Reading a minibinder interface on V-type ATP synthase subunit F

The starting design is an 81-residue helical minibinder that lies against a largely nonpolar face of its target, V-type ATP synthase subunit F from a Thermoprotei archaeon.

Target sequence: MTIVAIGSDISIESLKILGARVLLVKDIENKDELAQIYSTILDSRAVIIEEELYKVVSNDLENILSTMSRPPLLIVVPNFKKPETDRLKELHERISLAIGVKLKWSK

Starting design: GTITVRELRRRARERLDAVDDEDIRESYAERTDEVLDEFYPGDEDREVSAQELAEKISPITDPIAALAAAFLVIVIIEADD

Modelled complex:
């Protein structure tokens, strides 16, 4: 069983370093991406999901989860928006740079 | 399962100490301590479940704080494994 993070913002990739499997969603209206999201959620012990993505899938998920004997724990996090403070912008940039640099150099 | 706040803090630090990237390690270390002190001030013996902590994430508006709290939920779930 895995812990899965699903989002559209690069900052969620930091959870990959911390032990989660990460799905970066390009287009929430794409049926193939939705099918992968649903399949991954059904196989997970816990799911960390961006709020706006969760709103798209929640009705379908409620139907699916009601039939499961061991549904995953759903953890909804706020979307990244334009940072309201310089500290949030700085932290987001540090995390995003670390992810980008690690991917390029660790090749 | 549940673990105490004290044990959650200890396991989170242990997990972060294994991370090679200094920026990720420092960012999450600062924010996880802040989250725990905000949610459970002075209550190191309180037992916490993944469900309880996940419910406290809903009102968080700072995405980086929410990611740190989500990491703490991961730590609880892994401790139960």
């Amino acid at each position: 069983m895995t812990i899965v993070a699903i989002g559209s913002d690069i900052s969620i990739e930091s959870l990959k370093i911390l032990g989660a499997r990460v799905l970066l969603v390009k287009d929430i209206e794409n049926k193939d991406e939705l099918a992968q999201i649903y399949s991954t959620i059904l196989d997970s012990r816990a799911v960390i999901i961006e709020e706006e993505l969760y709103k798209v899938v929640s009705n379908d998920l409620e139907n699916i989860l009601s039939t499961m004997s061991r549904p995953p724990l759903l953890i909804v996090v706020p979307n990244f928006k334009k940072p309201e403070t310089d500290r949030l912008k700085e932290l987001h940039e540090r995390i995003s740079l670390a992810i980008g640099v690690k991917l390029k150099w660790s090749k | 399962g549940t673990i105490t706040v004290r044990e959650l803090r200890r396991r989170a630090r242990e997990r972060l100490d294994a991370v090679d990237d200094e920026d990720i390690r420092e960012s999450y270390a600062e924010r996880t301590d802040e989250v725990l002190d905000e949610f459970y001030p002075g209550d190191e013996d309180r037992e916490v479940s993944a469900q309880e902590l996940a419910e406290k994430i809903s009102p968080i508006t700072d995405p980086i704080a929410a990611l740190a709290a989500a990491f703490l939920v991961i730590v609880i779930i892994e401790a139960d494994d």

Binder helix 4 runs across the target's strands and neighbouring loops, with helix 3 alongside, touching target L73 and I75. Binder helix 2 meets the target helices bearing S14 and L18 on one side and R87, R94 and I95 on the other. Nothing here is measured in a lab: every structure and outcome is a computed prediction. Each mutant is built from the best design so far and compared with it, and mutations always refer to the binder.

1. Problem: If E26N goes into the binder, is the complex more or less stable? Solution: It is predicted to be about equally stable. E26, in helix 2, forms a salt bridge with target R94, while the shorter, neutral asparagine finds no lasting partner. The bridge seems dispensable, perhaps because binder D23 also pairs with R94. The starting design stays.

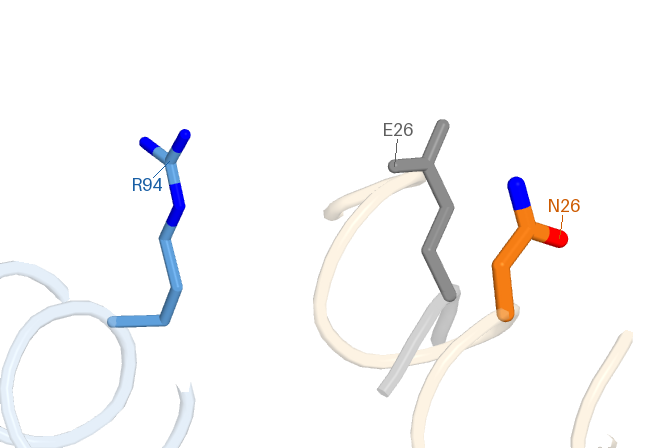
E26N beside target R94, with the old side chain in gray, the new one in orange and the target in blue. Dashes in these pictures mark polar contacts in a single prediction; the description keeps to bonds found in a majority of the models.

2. Problem: What does A66W do to binding? Solution: It greatly weakens predicted binding. A66, in helix 4, rests against target V77 and P78. With tryptophan there, the binder cannot be placed with confidence, so its new contacts are uncertain. The likely cause is a large ring forced into space that suits a methyl group. A66 is kept.

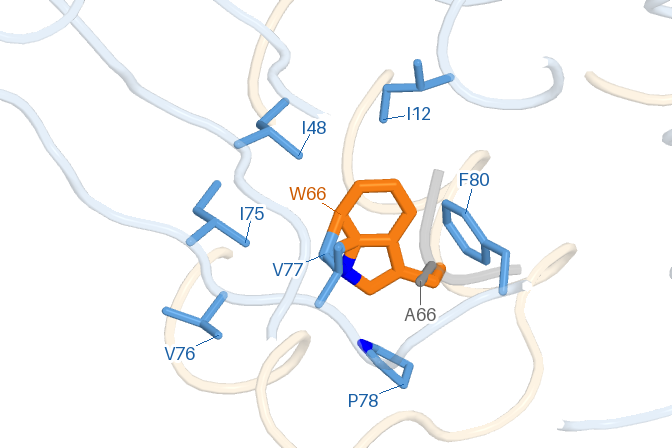
A66W with nearby target residues, including I75, V77, P78 and F80.

3. Problem: Would R15Y make this binder better or worse at binding? Solution: Worse, by prediction. R15, in helix 1, donates a hydrogen bond to the backbone of target L18, whereas tyrosine makes no consistent contact. The stiff ring probably cannot reach as arginine's flexible chain does. The mutation is dropped.

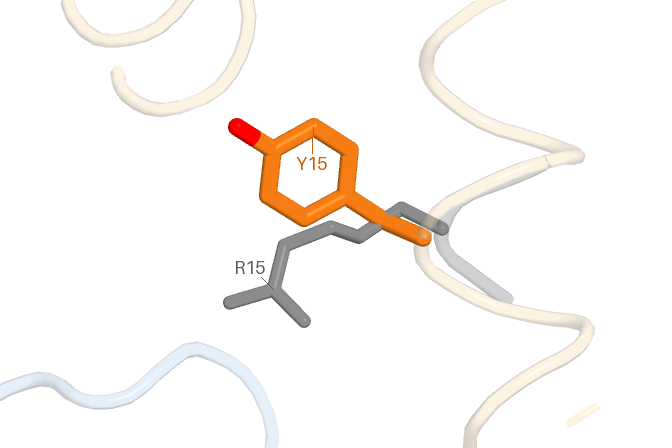
R15Y, with the old binder laid onto the new pose and no target residue close enough to draw.

4. Problem: Will S27I let the binder engage the target more strongly? Solution: Yes, the modelled engagement is stronger. S27, in helix 2, touches only target I95. Isoleucine keeps that contact and adds target L91 and R94. A branched nonpolar side chain plausibly covers this patch better than a small hydroxyl, since even arginine offers a hydrocarbon stem to lean on. This mutant becomes the best design so far.

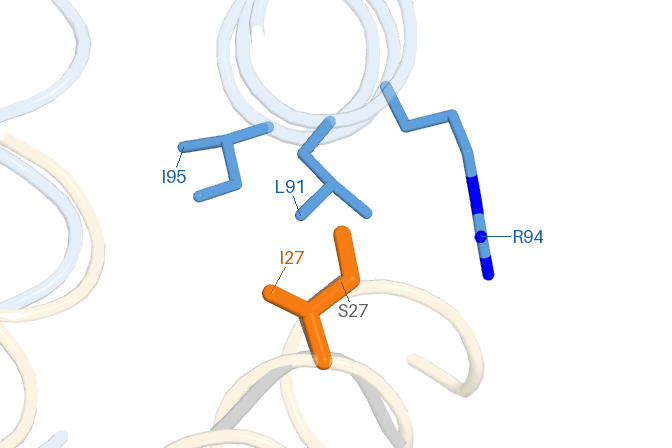
S27I with target L91, R94 and I95.

5. Problem: Does Y28M hurt or help binding? Solution: It is predicted to hurt badly. Y28, in helix 2, hydrogen-bonds to target S14 and lies against S14, L15 and L18. Methionine holds none of these. Binder L67 picks up target L18, but binder R15 loses target I17 and L18, and binder D21 loses target K102. Tyrosine's ring and hydroxyl together appear to anchor this region, and Y28 stays.

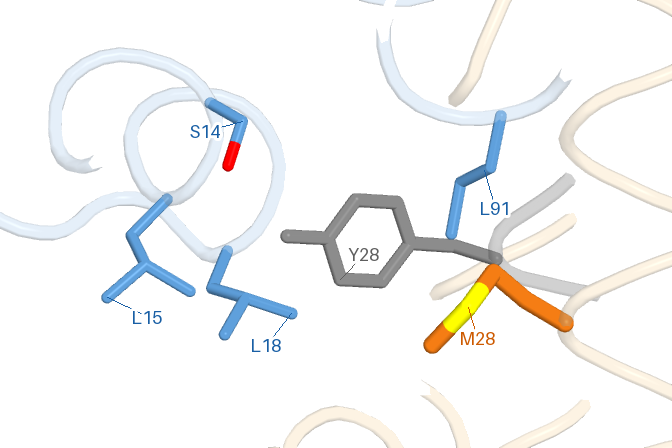
Y28M with target S14, L15, L18 and L91.

6. Problem: Would switching to the E78N mutant improve our hit? Solution: No, it is a lateral change in predicted binding. E78, near the end of helix 4, only grazes target G19, and asparagine only grazes target I3. Neither polar side chain seems to contribute much, so the mutation is not adopted.

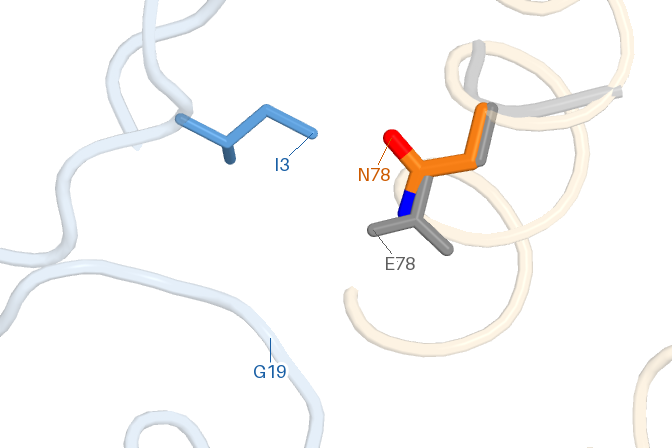
E78N with target I3 and G19.

7. Problem: With A66K in the binder, is the complex more or less stable? Solution: Much less stable, as computed. Lysine keeps alanine's contact with target P78 but loses V77. Farther off, binder D21, I24 and E26 part from target K102, A98 and R94, respectively. As with tryptophan, the side chain probably lacks room, and here it also brings a charge to a nonpolar spot. Alanine remains.

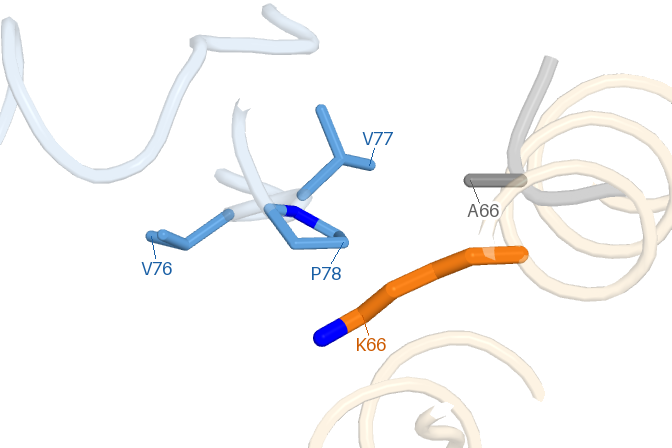
A66K with target V76, V77 and P78.

8. Problem: How does I64M affect binding? Solution: It strengthens predicted binding. I64, early in helix 4, sits among target F80, L88, L91 and I95. Methionine keeps F80, L91 and I95 but gives up L88, so the contacts alone do not explain the gain. Its unbranched, flexible chain may settle more comfortably into this nonpolar cluster. I64M joins S27I in the best design so far.

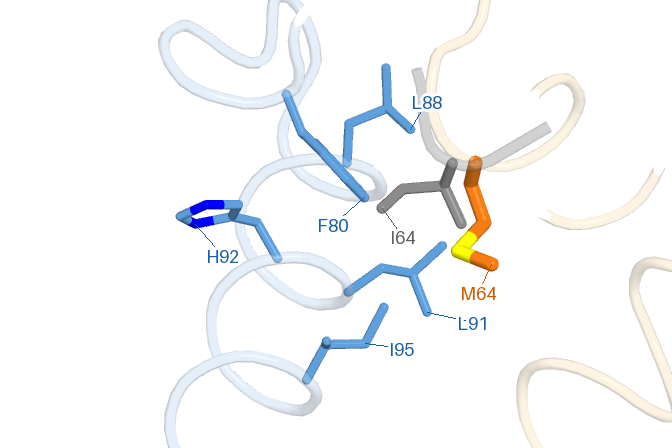
I64M with target F80, L88, L91, H92 and I95.

9. Problem: Would D21I/D81F make the binder better or worse at binding? Solution: Neither, according to the prediction. In the loop before helix 2, I21 keeps aspartate's contact with target K102 and adds I17. At the binder's tail, F81 leans on target R45, which D81 only brushes in the best design so far. Binder R15 loses its hydrogen bond to the target I17 backbone. Extra nonpolar contact at these edges brings no net gain, and neither mutation is kept.

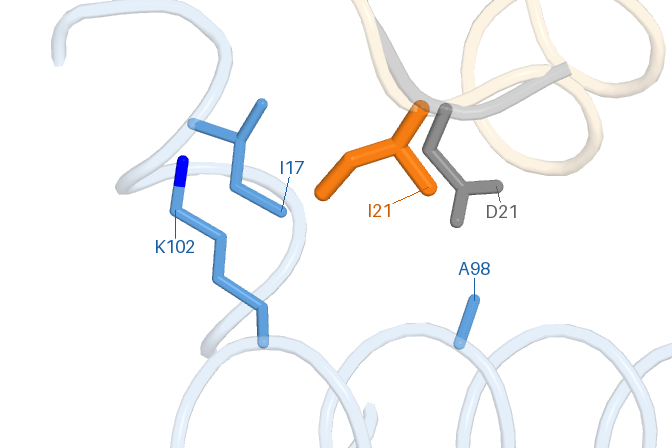
D21I with target I17, A98 and K102.

10. Problem: Will I74V/E78A give a stronger hold on the target? Solution: No, the expected hold is weaker. In helix 4, I74 touches target I3 and I48, but the shorter valine reaches only I3. A78 skims target M1 in place of G19. Binder R15 loses target I17 and L18, and binder E34 loses its bridge to target R87. A gap beside I48 is a plausible cause, though the two mutations cannot be separated. Both are dropped.

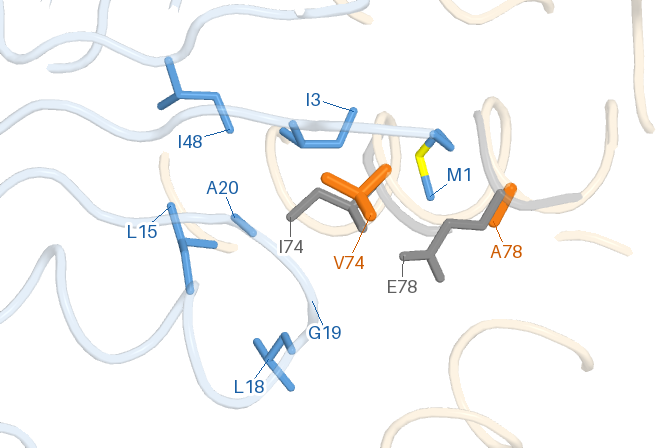
I74V/E78A with nearby target residues, including M1, I3, G19 and I48.

11. Problem: Does E78M hurt or help binding? Solution: The prediction is that it hurts. Glutamate brushes target G19, and methionine makes only glancing contact with I3 and G19. Binder R15 again loses target I17 and L18. These contacts offer no clear explanation, but nonpolar character alone does not appear to be enough here. The mutant is set aside.

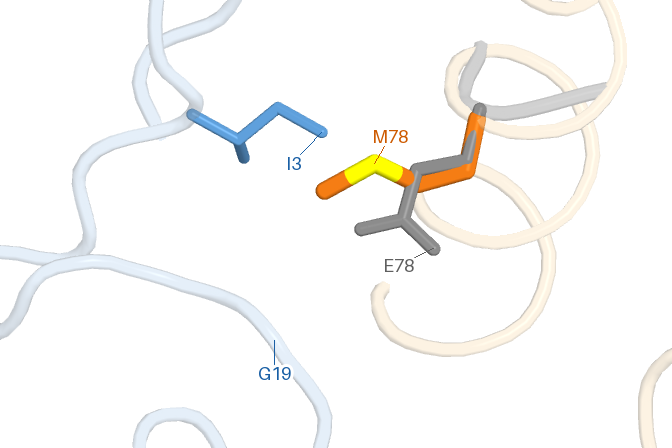
E78M with target I3 and G19.

12. Problem: Would the I27A mutant improve on the best design so far? Solution: No, it is a predicted setback. Alanine gives up isoleucine's contacts with target L91, R94 and I95, and binder R15 and D21 lose contacts too. With serine and alanine both trailing isoleucine, this position appears to need enough nonpolar bulk to span the gap. I27 stays.

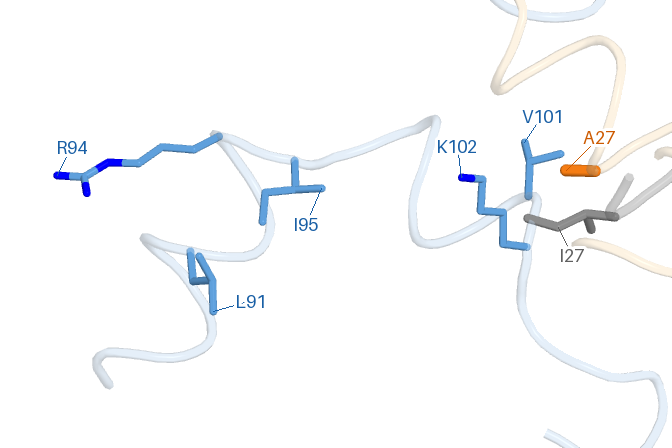
I27A with nearby target residues, including L91, R94 and I95.

13. Problem: If I24L goes in, is the complex more or less stable? Solution: Its computed stability is about the same. At this helix 2 position, both side chains touch target I95 and A98. Binder D21 loses target K102 and binder Y28 loses target L15, at no evident cost. The site seems to accept either branching pattern, and I24 is retained.

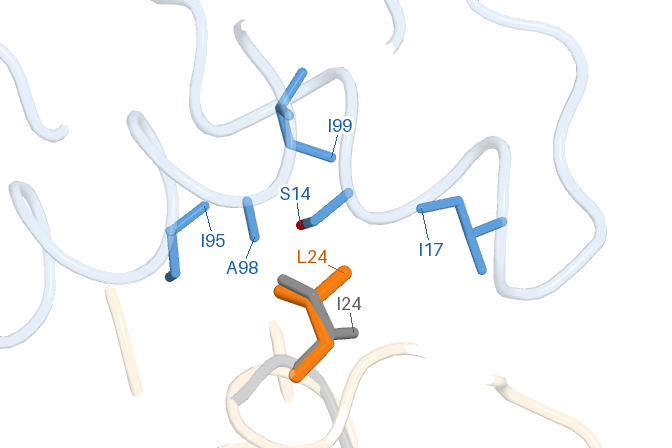
I24L with nearby target residues, including I17, I95 and A98.

14. Problem: What does E34R/F71D do to binding? Solution: It sharply weakens predicted binding. In helix 2, R34 replaces a salt bridge to target R87 with a like charge. In helix 4, D71 still touches target L18, but offers it a carboxylate in place of a nonpolar ring. Binder I24 gains target I17, while binder R15 loses its hydrogen bond there. Either charge repulsion or a partly buried acid could be responsible, or both. Neither mutation is kept.

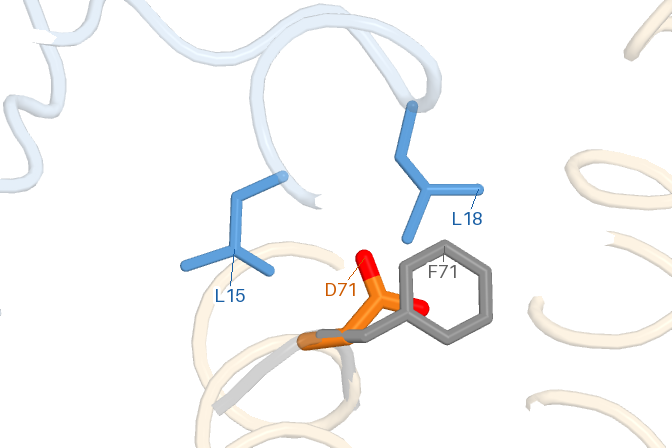
F71D with target L15 and L18.

15. Problem: Would L67M leave the binder better or worse at binding? Solution: Neither, as modelled. Leucine and methionine both reach from helix 4 to target L15 and F80, and binder D23 gains some contact with target R94. Nonpolar side chains of similar size seem interchangeable here. L67 stays.

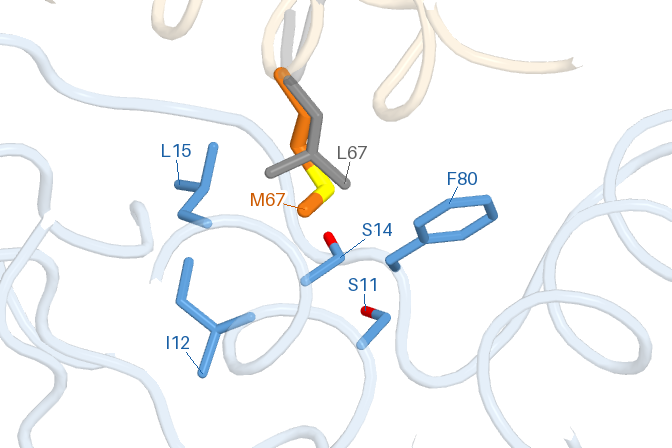
L67M with nearby target residues, including S11, L15 and F80.

16. Problem: Will P63L let the binder engage more strongly? Solution: No, predicted engagement is far weaker. P63 begins helix 4 and nestles against target P78, F80 and L88. Leucine loses L88, while binder M64 loses target F80 and binder Y28 loses target L15. Proline's compact ring probably both fits the site and fixes the start of the helix, positioning its neighbours. P63 is kept.

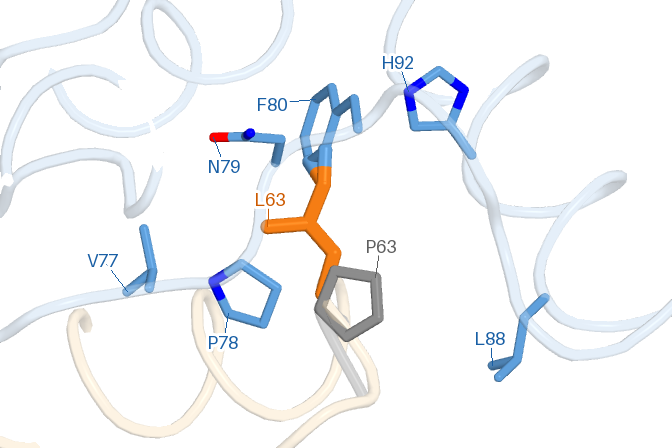
P63L with nearby target residues, including P78, F80 and L88.

17. Problem: Does R31E/E78Y hurt or help binding? Solution: It is predicted to help. In helix 2, R31 faces the like charge of target R87, whereas E31 forms a salt bridge with it, and binder D62 now does too. Where E78 only grazed target G19, Y78 lies against I3 and G19 and hydrogen-bonds to the G19 backbone. Binder R15 loses target I17 and L18, and binder D21 loses target K102, so those contacts seem expendable in this mutant. Both mutations make chemical sense, but neither is tested alone. The pair is carried forward.

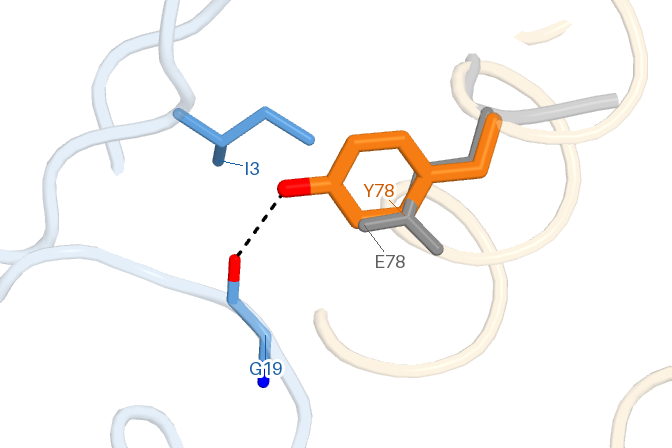
E78Y with target I3 and G19.

The best design overall is S27I/R31E/I64M/E78Y. Its predicted binding is far better than that of the starting design, and its interface is modelled with confidence.

Final design: GTITVRELRRRARERLDAVDDEDIREIYAEETDEVLDEFYPGDEDREVSAQELAEKISPITDPMAALAAAFLVIVIIYADD

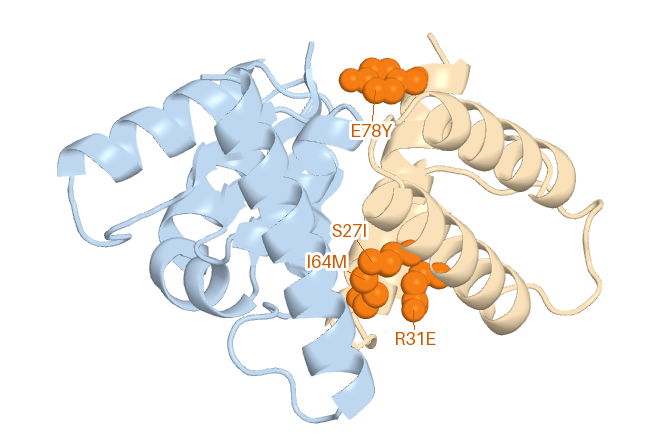
The final complex, with the target in pale blue, the binder in pale orange and the side chains that differ from the start as orange spheres.

What does this target want from a binder? The predictions favor a close nonpolar fit along helices 2 and 4. Binder P63 and a small A66 suit the target loop around P78 and F80. Isoleucine at binder position 27 and methionine at 64 suit target L91 and I95, and Y28 supplies a ring and hydroxyl for target L18 and S14. Binder positions 24 and 67 accept similar nonpolar substitutes. F71 and I74 are worth keeping against target L18, I3 and I48, although each is changed only as part of a pair.

Around that core, the predictions favor an acid at binder position 31, facing target R87, together with tyrosine at 78, beside target I3 and G19. They argue against large side chains at binder position 66, small ones at 27, leucine at 63, methionine at 28 or 78 and tyrosine at 15. A positive charge facing target R87 and an acid against target L18 are also best avoided, though their costs are seen only together.